Walking a Minibinder Across the Surface of an Acyl Carrier Protein

Target, acyl carrier protein from Mycobacteroides: MNSGNGTVHGVHEIIRGLAPLRRDEIATTDRIIDDLGYDSVRAVELCVVLEMEFELRPITETEAIGMRTVGDVVGLVLERIASSSNDECLS
Starting binder, an 87-residue minibinder: MSERSRERARERARALVDFVKEELKEYVKSPEGIEEARAEIEIFEKVLENMSEEEIERLEKIFKRALKKDGESLRQAMLYFIWFYAQ

Co-folded model of the target and the binder:
């Protein structure tokens, strides 16, 4: 029930922490590049950190290009968790 | 940007490319995988030619972080960079 909220919070904290333009709060409509100041290198870092923190399968080129807003990134992570959920690790 | 600053950036870029080559040799074993990785590294090397020393240093740190997980993560980080630069 609450895992989705924890994931959203975690994704928000990662995005906020990596953003060159410092903010106390970010909104789902904030644009990664235009509002938060990401460049290509920071975008790579975001993908790497998300992959590690949420144990995601590799993000595809289409998905990476589609990460324009905070909401896009959150949606990607939530979708990946839902699709890989119970079979990720059986041990 | 001065010629000396440009030269330092090229040296760091070459070092980063060599780092990726060395580490992926440990991970990629099949002939098909080796050829795919070489093609990806060639594109990566060309993209780096246009980057500042500072940008290359940041990327190096990210790649080393990815490698702590495994070589596949390192290769994937290289691919993310190629894709985002093409934006």
């Amino acid at each position: 029930m609450n895992s989705g909220n924890g994931t959203v919070h975690g994704v928000h904290e990662i995005i906020r922490g990596l953003a060159p333009l410092r903010r106390d709060e970010i909104a789902t409509t904030d644009r990664i590049i235009d509002d938060l100041g990401y460049d290509s290198v920071r975008a790579v870092e975001l993908c790497v950190v998300l992959e590690m923190e949420f144990e995601l399968r590799p993000i595809t080129e289409t998905e990476a290009i589609g990460m324009r807003t905070v909401g896009d990134v959150v949606g990607l992570v939530l979708e990946r968790i839902a699709s890989s959920s119970n079979d990720e690790c059986l041990s | 940007m001065s010629e000396r600053s440009r030269e330092r950036a090229r040296e760091r870029a070459r070092a980063l490319v060599d780092f990726v080559k060395e580490e992926l040799k440990e991970y990629v074993k099949s002939p098909e995988g080796i050829e795919e990785a070489r093609a990806e590294i060639e594109i990566f090397e060309k993209v780096l030619e246009n980057m500042s020393e500072e940008e290359i240093e940041r990327l190096e740190k990210i790649f080393k972080r990815a490698l702590k997980k495994d070589g596949e993560s390192l290769r994937q980080a290289m691919l993310y960079f190629i894709w985002f630069y093409a934006q």

Acyl carrier proteins ferry growing acyl chains on a flexible arm attached to a conserved serine. The part of the target that concerns us is a shallow, mostly nonpolar surface. Val41, Ala43, Val44, Cys47 and Val48 lie on one stretch of helix, with Ala64 and Ile65 on another, and a loop carrying Pro58, Ile59 and Thr60 runs alongside. Acidic residues, Glu45, Glu51 and Glu61, are scattered among them.

The starting binder met this surface with its third and fourth helices. On helix 3, Arg58 touched Val41 but sat near the target's like-charged Arg42, Ile62 lay against Glu45 and Val48, and Arg65 reached Met52. On helix 4, Phe84 covered Ser40, Ala43, Val44, Cys47 and Ala64, while Tyr80 touched Val44, Cys47, Glu51 and Ile59 and hydrogen-bonded to Glu51 and to the backbone of Ile59. Gln76 contacted Pro58 and also hydrogen-bonded to Ile59's backbone. Phe81 met Val44, Trp83 met Thr60 and Glu61, and Gln87, near the chain's end, met Ile65.

Nothing here was measured: the shapes of the complexes and the verdicts on binding both came from computation. Each design below was compared with the best design so far, which at first was the starting binder.

1. The first design carried two changes on helix 4, Gln76→Ser and Phe84→Leu. It ranked far worse, so the starting binder stayed in place. Ser76 hardly reached Pro58 and lost the hydrogen bond to Ile59's backbone, while Leu84 kept only Ser40 of the five residues Phe84 had touched. Tyr80 also lost both its hydrogen bonds. The shorter side chains probably left part of the surface uncovered, but this design alone could not say which change mattered more.

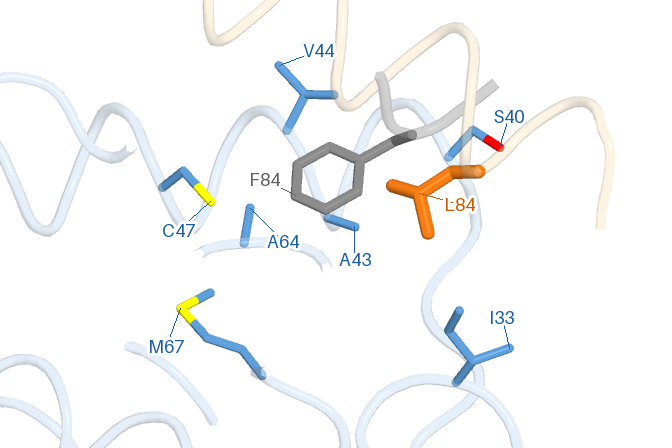
Phe84→Leu in the first design, with the old side chain gray, the new one orange and the target's Ile33, Ser40, Ala43, Val44, Cys47, Ala64 and Met67 blue. Only one of the repeated predictions is pictured each time, with dashes for its possible hydrogen bonds; the text goes by what most predictions agree on, which may be fewer bonds.

2. Next, Phe84→Leu was made by itself. Computed binding went up, and this became the best design so far. Leu84 again touched only Ser40, but Arg65 formed a salt bridge with the target's Glu45, and Ile62 and Ala66 gained contacts with Val44 and Val48. Gln76 lost its contacts with Pro58 and Ile59. The listed contacts do not fully account for the gain. Still, since this design differed from the previous one only at position 76, the comparison points to Gln76→Ser as the damaging change there.

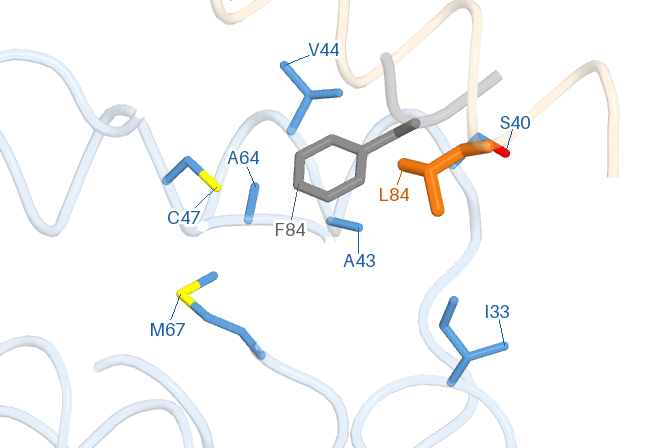
Phe84→Leu made alone, shown beside the target's Ile33, Ser40, Ala43, Val44, Cys47, Ala64 and Met67.

3. Ala77→Tyr and Trp83→Ile were then made together on helix 4. The prediction put this design far behind, and it was dropped. Ala77 had made only slight contact with the target's Val44 and Val48, and Trp83 had rested on Ile65. In the new model neither Tyr77 nor Ile83 could be placed with any certainty. Tyrosine is much bulkier than alanine and may not have fitted, but the two changes were never separated.

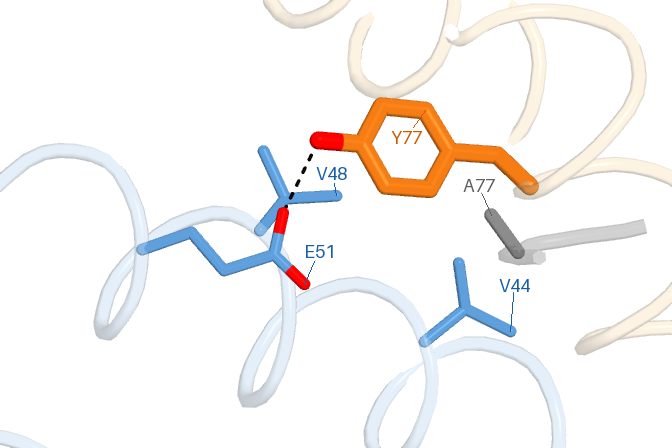
Ala77→Tyr, with the target's Val44, Val48 and Glu51.

4. Tyr80→Val came next, near the middle of the helix 4 contact. It was expected to be a stronger binder and became the best design so far. Tyr80 had by now touched Ala43, Val44, Cys47, Ala64 and Ile65 and hydrogen-bonded to the backbone of Ala64. Val80 kept Val44 and Ala64 and added Glu61, while nearby Gln76 regained Pro58. Contacts made by Ile62, Lys69 and Ser73 were lost in exchange. A plausible reading is that a smaller nonpolar side chain suited this mostly nonpolar spot better than a large one with a polar end.

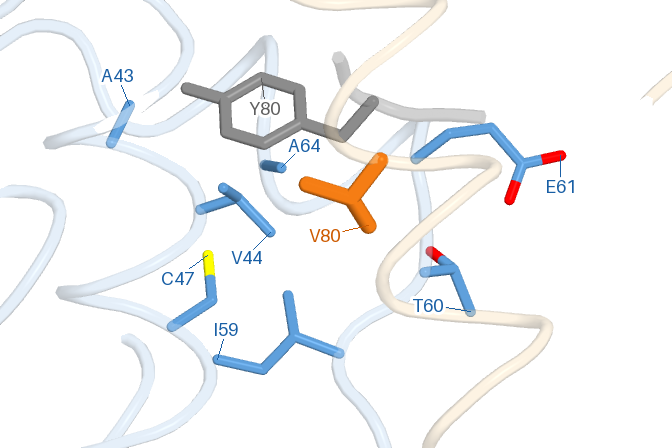
Tyr80→Val, with the target's Ala43, Val44, Cys47, Ile59, Thr60, Glu61 and Ala64.

5. The same position was changed again, Val80→Leu. This design came out behind, and Val80 was kept. Leu80 touched Cys47 and Glu61 but no longer Val44 or Ala64. Gln76 lost its contact with Thr60 and its hydrogen bond to Glu61, and Glu72 lost Pro58. Leucine is only slightly larger than valine, yet the extra bulk may have been enough to disturb the neighbors.

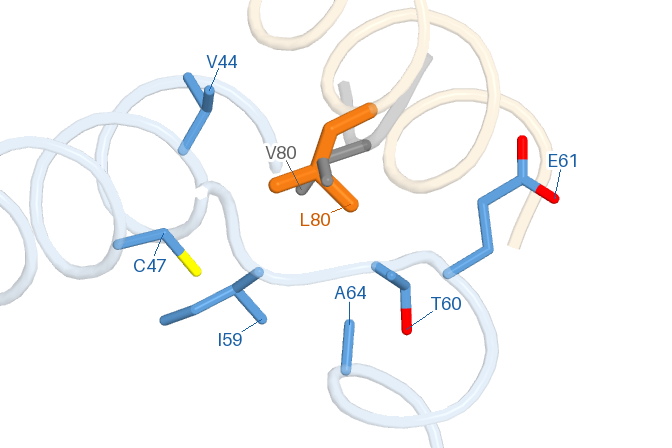
Val80→Leu, with the target's Val44, Cys47, Ile59, Thr60, Glu61 and Ala64.

6. Ile62→Glu, on helix 3, was paired with Tyr85→Phe, on helix 4. The predicted loss was large, and the pair was not carried forward. Ile62 had lain against Val44, Glu45 and Val48. Glu62 touched only Glu45, an acid facing an acid, which probably counted against it. Tyr85 had contacted Ser40, and Phe85 hardly did. With both made at once, the share of each is unknown.

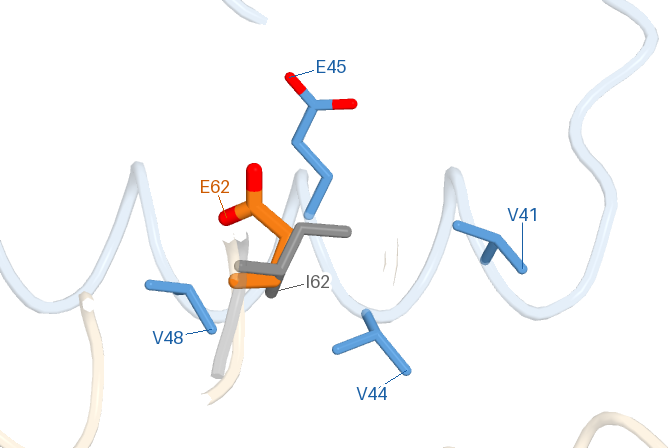
Ile62→Glu, with the target's Val41, Val44, Glu45 and Val48.

7. Glu55→Gln and Phe81→Tyr were tried together. The design ranked far worse and was set aside. Glu55 had sat near the like-charged Asp39, and neutral Gln55 removed that clash of charge while scarcely touching the target. Tyr81 held on to all three of Phe81's partners, Ser40, Val41 and Val44. Elsewhere only Glu72's contact with Pro58 disappeared. These contacts do not explain so large a drop, nor do they show which change caused it.

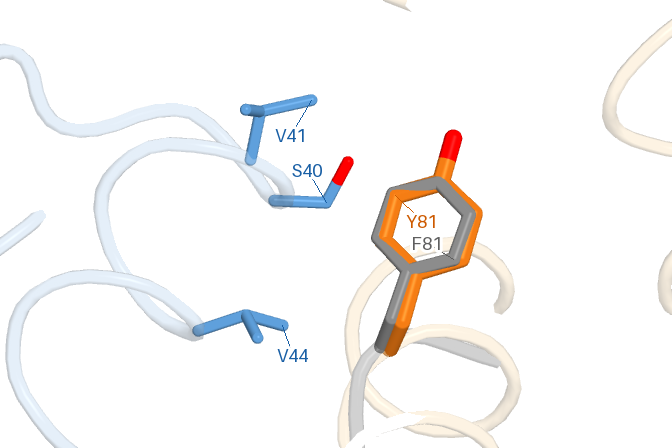
Phe81→Tyr, with the target's Ser40, Val41 and Val44.

8. Position 81 changed again, this time as Phe81→Asn alongside Gln76→Thr. Computed binding went down, and the best design so far held its place. Thr76 kept Pro58 but gave up Thr60 and the hydrogen bond to Glu61. Asn81 kept Val44 and hydrogen-bonded to Ser40, but lost Val41. Trading an aromatic ring for a small polar group on a largely nonpolar patch may have been costly, though Gln76→Thr could equally have contributed.

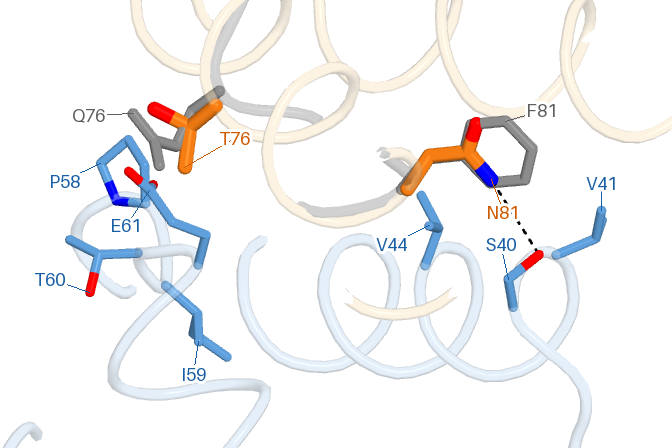
Gln76→Thr and Phe81→Asn, with the target's Ser40, Val41, Val44, Pro58, Ile59, Thr60 and Glu61.

9. Glu55→Leu was made alone. It was predicted to bind less well, and Glu55 stayed. On paper the change looked reasonable, since it removed a negative charge near Asp39 and gave Leu55 a contact with Val41. The only listed loss was Val80's contact with Glu61. The contacts offer no clear reason for the result, a reminder that an unfavorable-looking neighbor is not always worth removing.

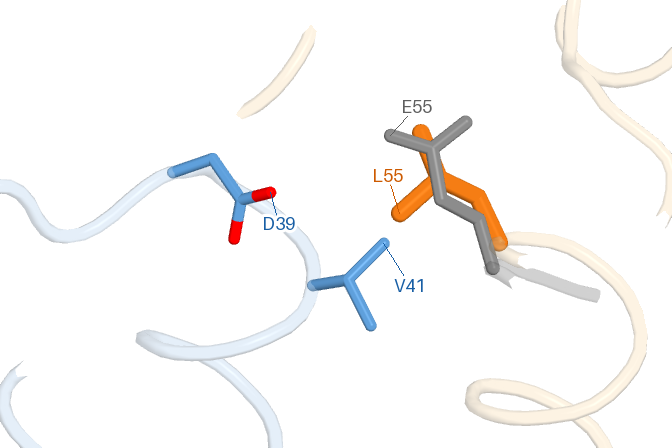
Glu55→Leu, with the target's Asp39 and Val41.

10. Arg58→His, on helix 3, left the prediction about where it was, so Arg58 was retained. Arg58 had touched Val41 and Arg42 and formed a salt bridge with the target's Glu45, despite its like charge near Arg42. His58 touched Val41, Arg42 and Glu45 and replaced the salt bridge with a hydrogen bond to Glu45. Either side chain can interact with that acid, which may be why the exchange was neutral.

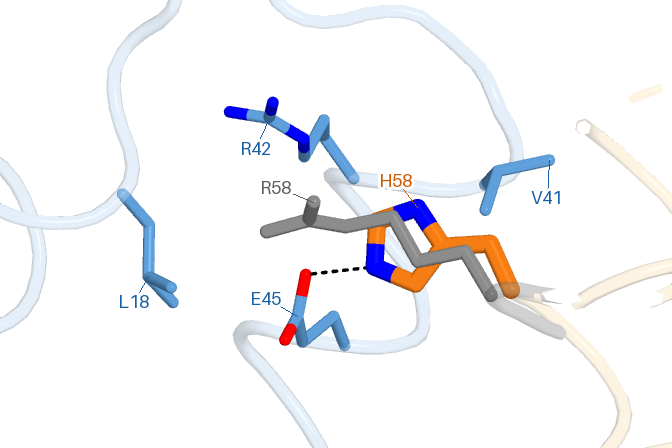
Arg58→His, with the target's Leu18, Val41, Arg42 and Glu45.

11. Ile62→Met was combined with Gln87→Arg near the end of the chain. The design fell far behind in the prediction and was discarded. Met62 kept Glu45 but lost Val44 and Val48. Arg87 lost Gln87's contact with Ile65 and came close to the target's Arg68, placing two positive charges near each other. Either loss could have hurt, and nothing here separates them.

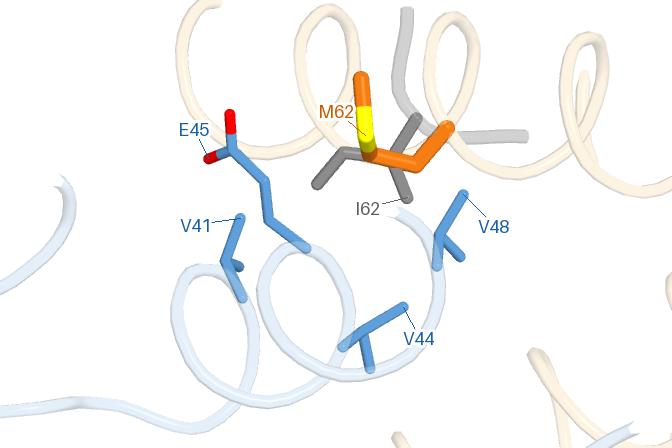
Ile62→Met, with the target's Val41, Val44, Glu45 and Val48.

12. Ile62→Thr was paired with Gln76→Tyr. This design ranked better and became the best design so far. Thr62 kept every one of Ile62's partners, Val44, Glu45 and Val48. Tyr76 still touched Pro58 and Thr60, although Gln76's hydrogen bond to Glu61 was gone. Leu79 picked up a contact with Glu61 as Val80 lost one. An aromatic ring often sits well against proline, which may have helped at position 76, but the gain belongs to the pair.

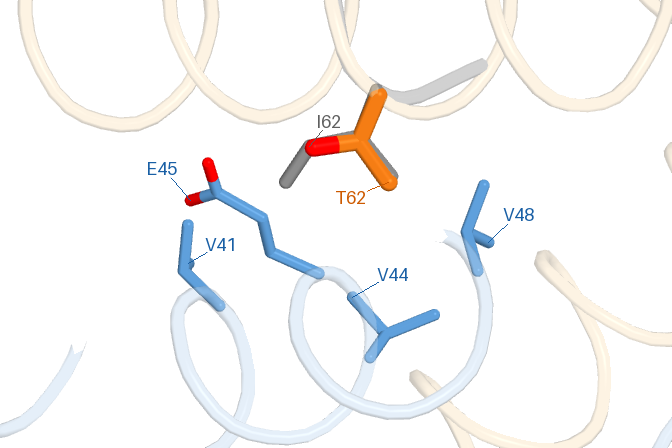
Ile62→Thr, with the target's Val41, Val44, Glu45 and Val48.

13. Lys69→Arg, on helix 3, made next to no difference to predicted binding, and Lys69 was kept. Lys69 had touched Met52 and hydrogen-bonded to the backbone of Leu56. Arg69 preserved that bond and added one to the backbone of Glu51, but lost Met52. The two side chains share a positive charge and a long reach, so a similar result is unsurprising.

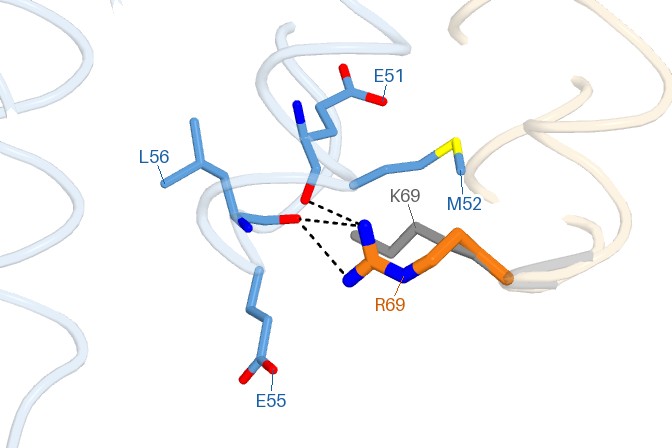
Lys69→Arg, with the target's Glu51, Met52, Glu55 and Leu56.

14. Leu84→Arg brought a severe predicted loss and was rejected. By this stage Leu84 touched Ser40, Ala43, Ala64 and Ile65. Arg84 had no reliable position in the model, and those contacts could not be counted on. A long, charged side chain was probably a poor match for such a nonpolar pocket of neighbors.

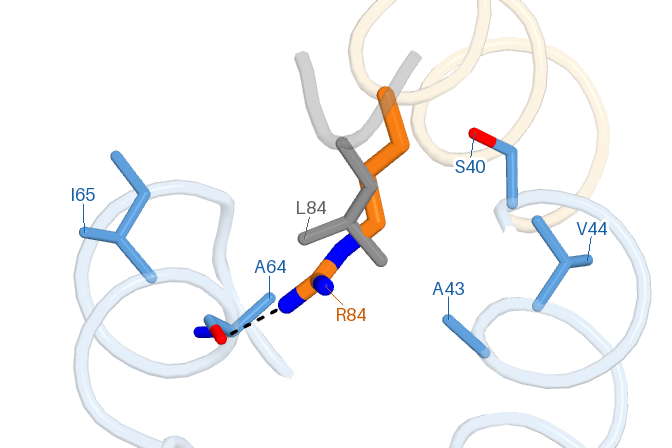
Leu84→Arg, with the target's Ser40, Ala43, Val44, Ala64 and Ile65.

15. Ala86→Leu, late in helix 4, scored no real change in the prediction, and Ala86 remained. Neither side chain had a lasting contact with the target, so the added bulk had little to act on.

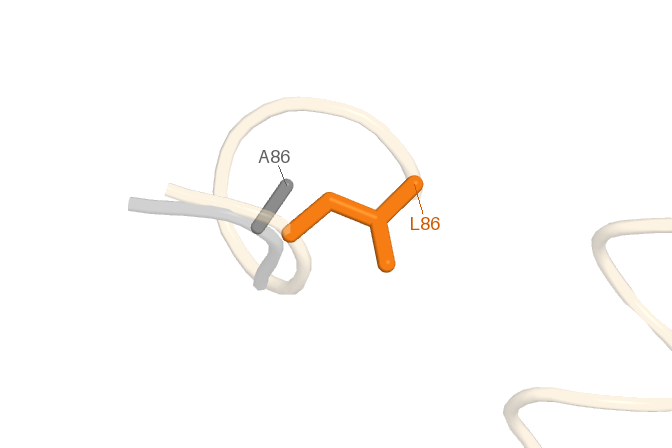
Ala86→Leu, where no target residue is close enough to be drawn.

16. Val80→Ala returned to the middle of helix 4. It ranked level with the best design so far, which kept Val80. Val80 had touched Val44 and Ala64, whereas Ala80 only grazed them and Glu61. Leu84 gained a contact with Val44, which may have made up for the lost contact.

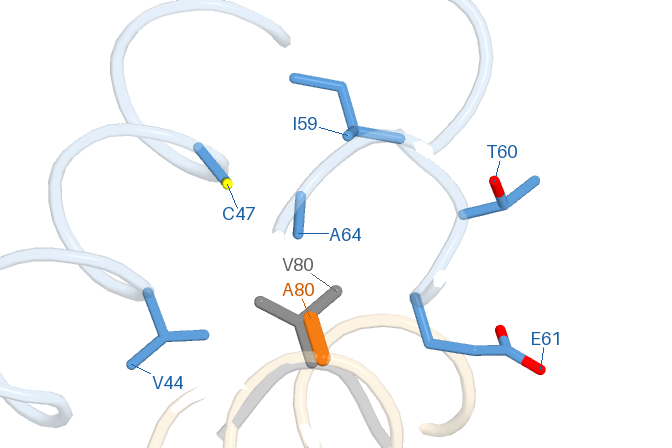
Val80→Ala, with the target's Val44, Cys47, Ile59, Thr60, Glu61 and Ala64.

17. Glu57→Lys, on helix 3, reversed a charge yet was expected to bind about equally well, and Glu57 was kept. Neither residue had a steady contact with the target, so the reversal probably took place too far from the surface to matter much.

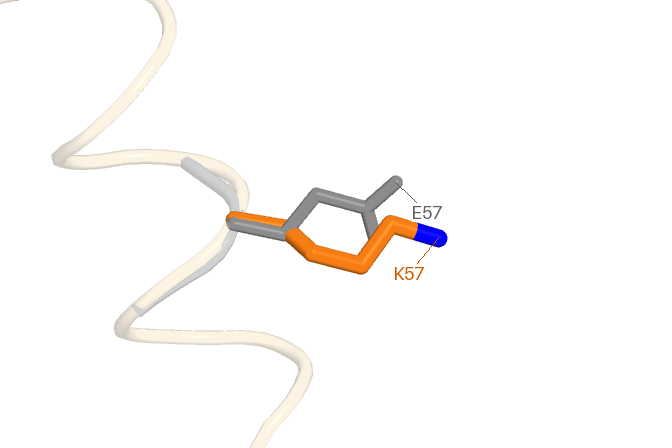
Glu57→Lys, where no target residue is close enough to be drawn.

18. Ile34→Arg, on helix 2, was joined with Lys69→Arg. The pair came out even with the best design so far and was not adopted. Position 34 had no steady contact before or after. Arg69 again hydrogen-bonded to the backbone of Glu51 and Leu56, and this time kept Met52 as well. The additional bond brought no predicted benefit.

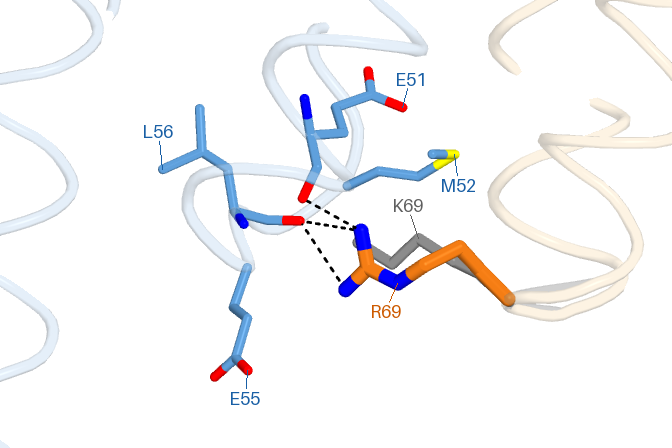
Lys69→Arg in the design that also carried Ile34→Arg, with the target's Glu51, Met52, Glu55 and Leu56.

The overall best was therefore the twelfth design, which differed from the starting binder by Ile62→Thr, Gln76→Tyr, Tyr80→Val and Phe84→Leu. It was predicted to be a far stronger binder than the start.

Final binder: MSERSRERARERARALVDFVKEELKEYVKSPEGIEEARAEIEIFEKVLENMSEEEIERLEKTFKRALKKDGESLRYAMLVFIWLYAQ

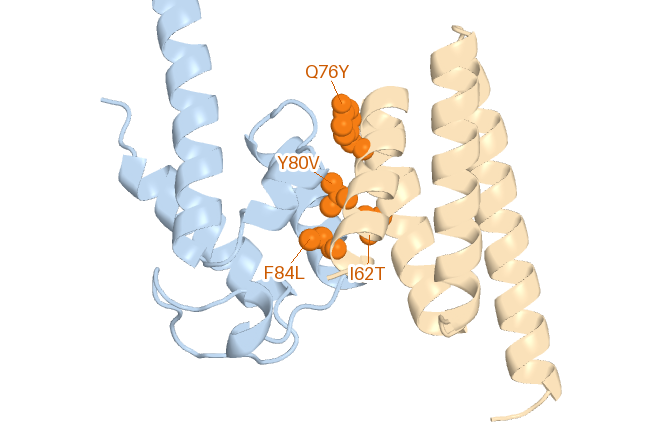
The whole final complex, with the target pale blue, the binder pale orange and the side chains that differ from the start shown as orange spheres.

What does this target want from a binder? The predictions favor a nonpolar helix 4 face against Val44, Ala64 and Ile65. Position 84 favored leucine over phenylalanine and did very badly with arginine, so a charge there is best avoided. Position 80 favored a small nonpolar side chain: valine and alanine ranked alike, while leucine and tyrosine did worse. Phe81 is best left alone for now, since tyrosine and asparagine both appeared in losing designs, though each time with another change.

At position 76, beside Pro58 and Thr60, serine looked harmful and tyrosine belonged to a winning pair, which hints that a larger side chain helps. Position 62 is less settled. Threonine was in that same winning pair, while glutamate and methionine were in pairs that lost badly. Keeping contact with Val44 and Val48, and keeping negative charge away from Glu45, is the cautious choice.

Around the edge, position 58 suits a side chain that can pair with Glu45, either arginine or histidine, and position 69 suits lysine or arginine reaching the backbone of Leu56. Glu55 is worth keeping even though the contacts do not say why. Positions 34, 57 and 86 lie away from the target, and changes there are expected to do little for binding.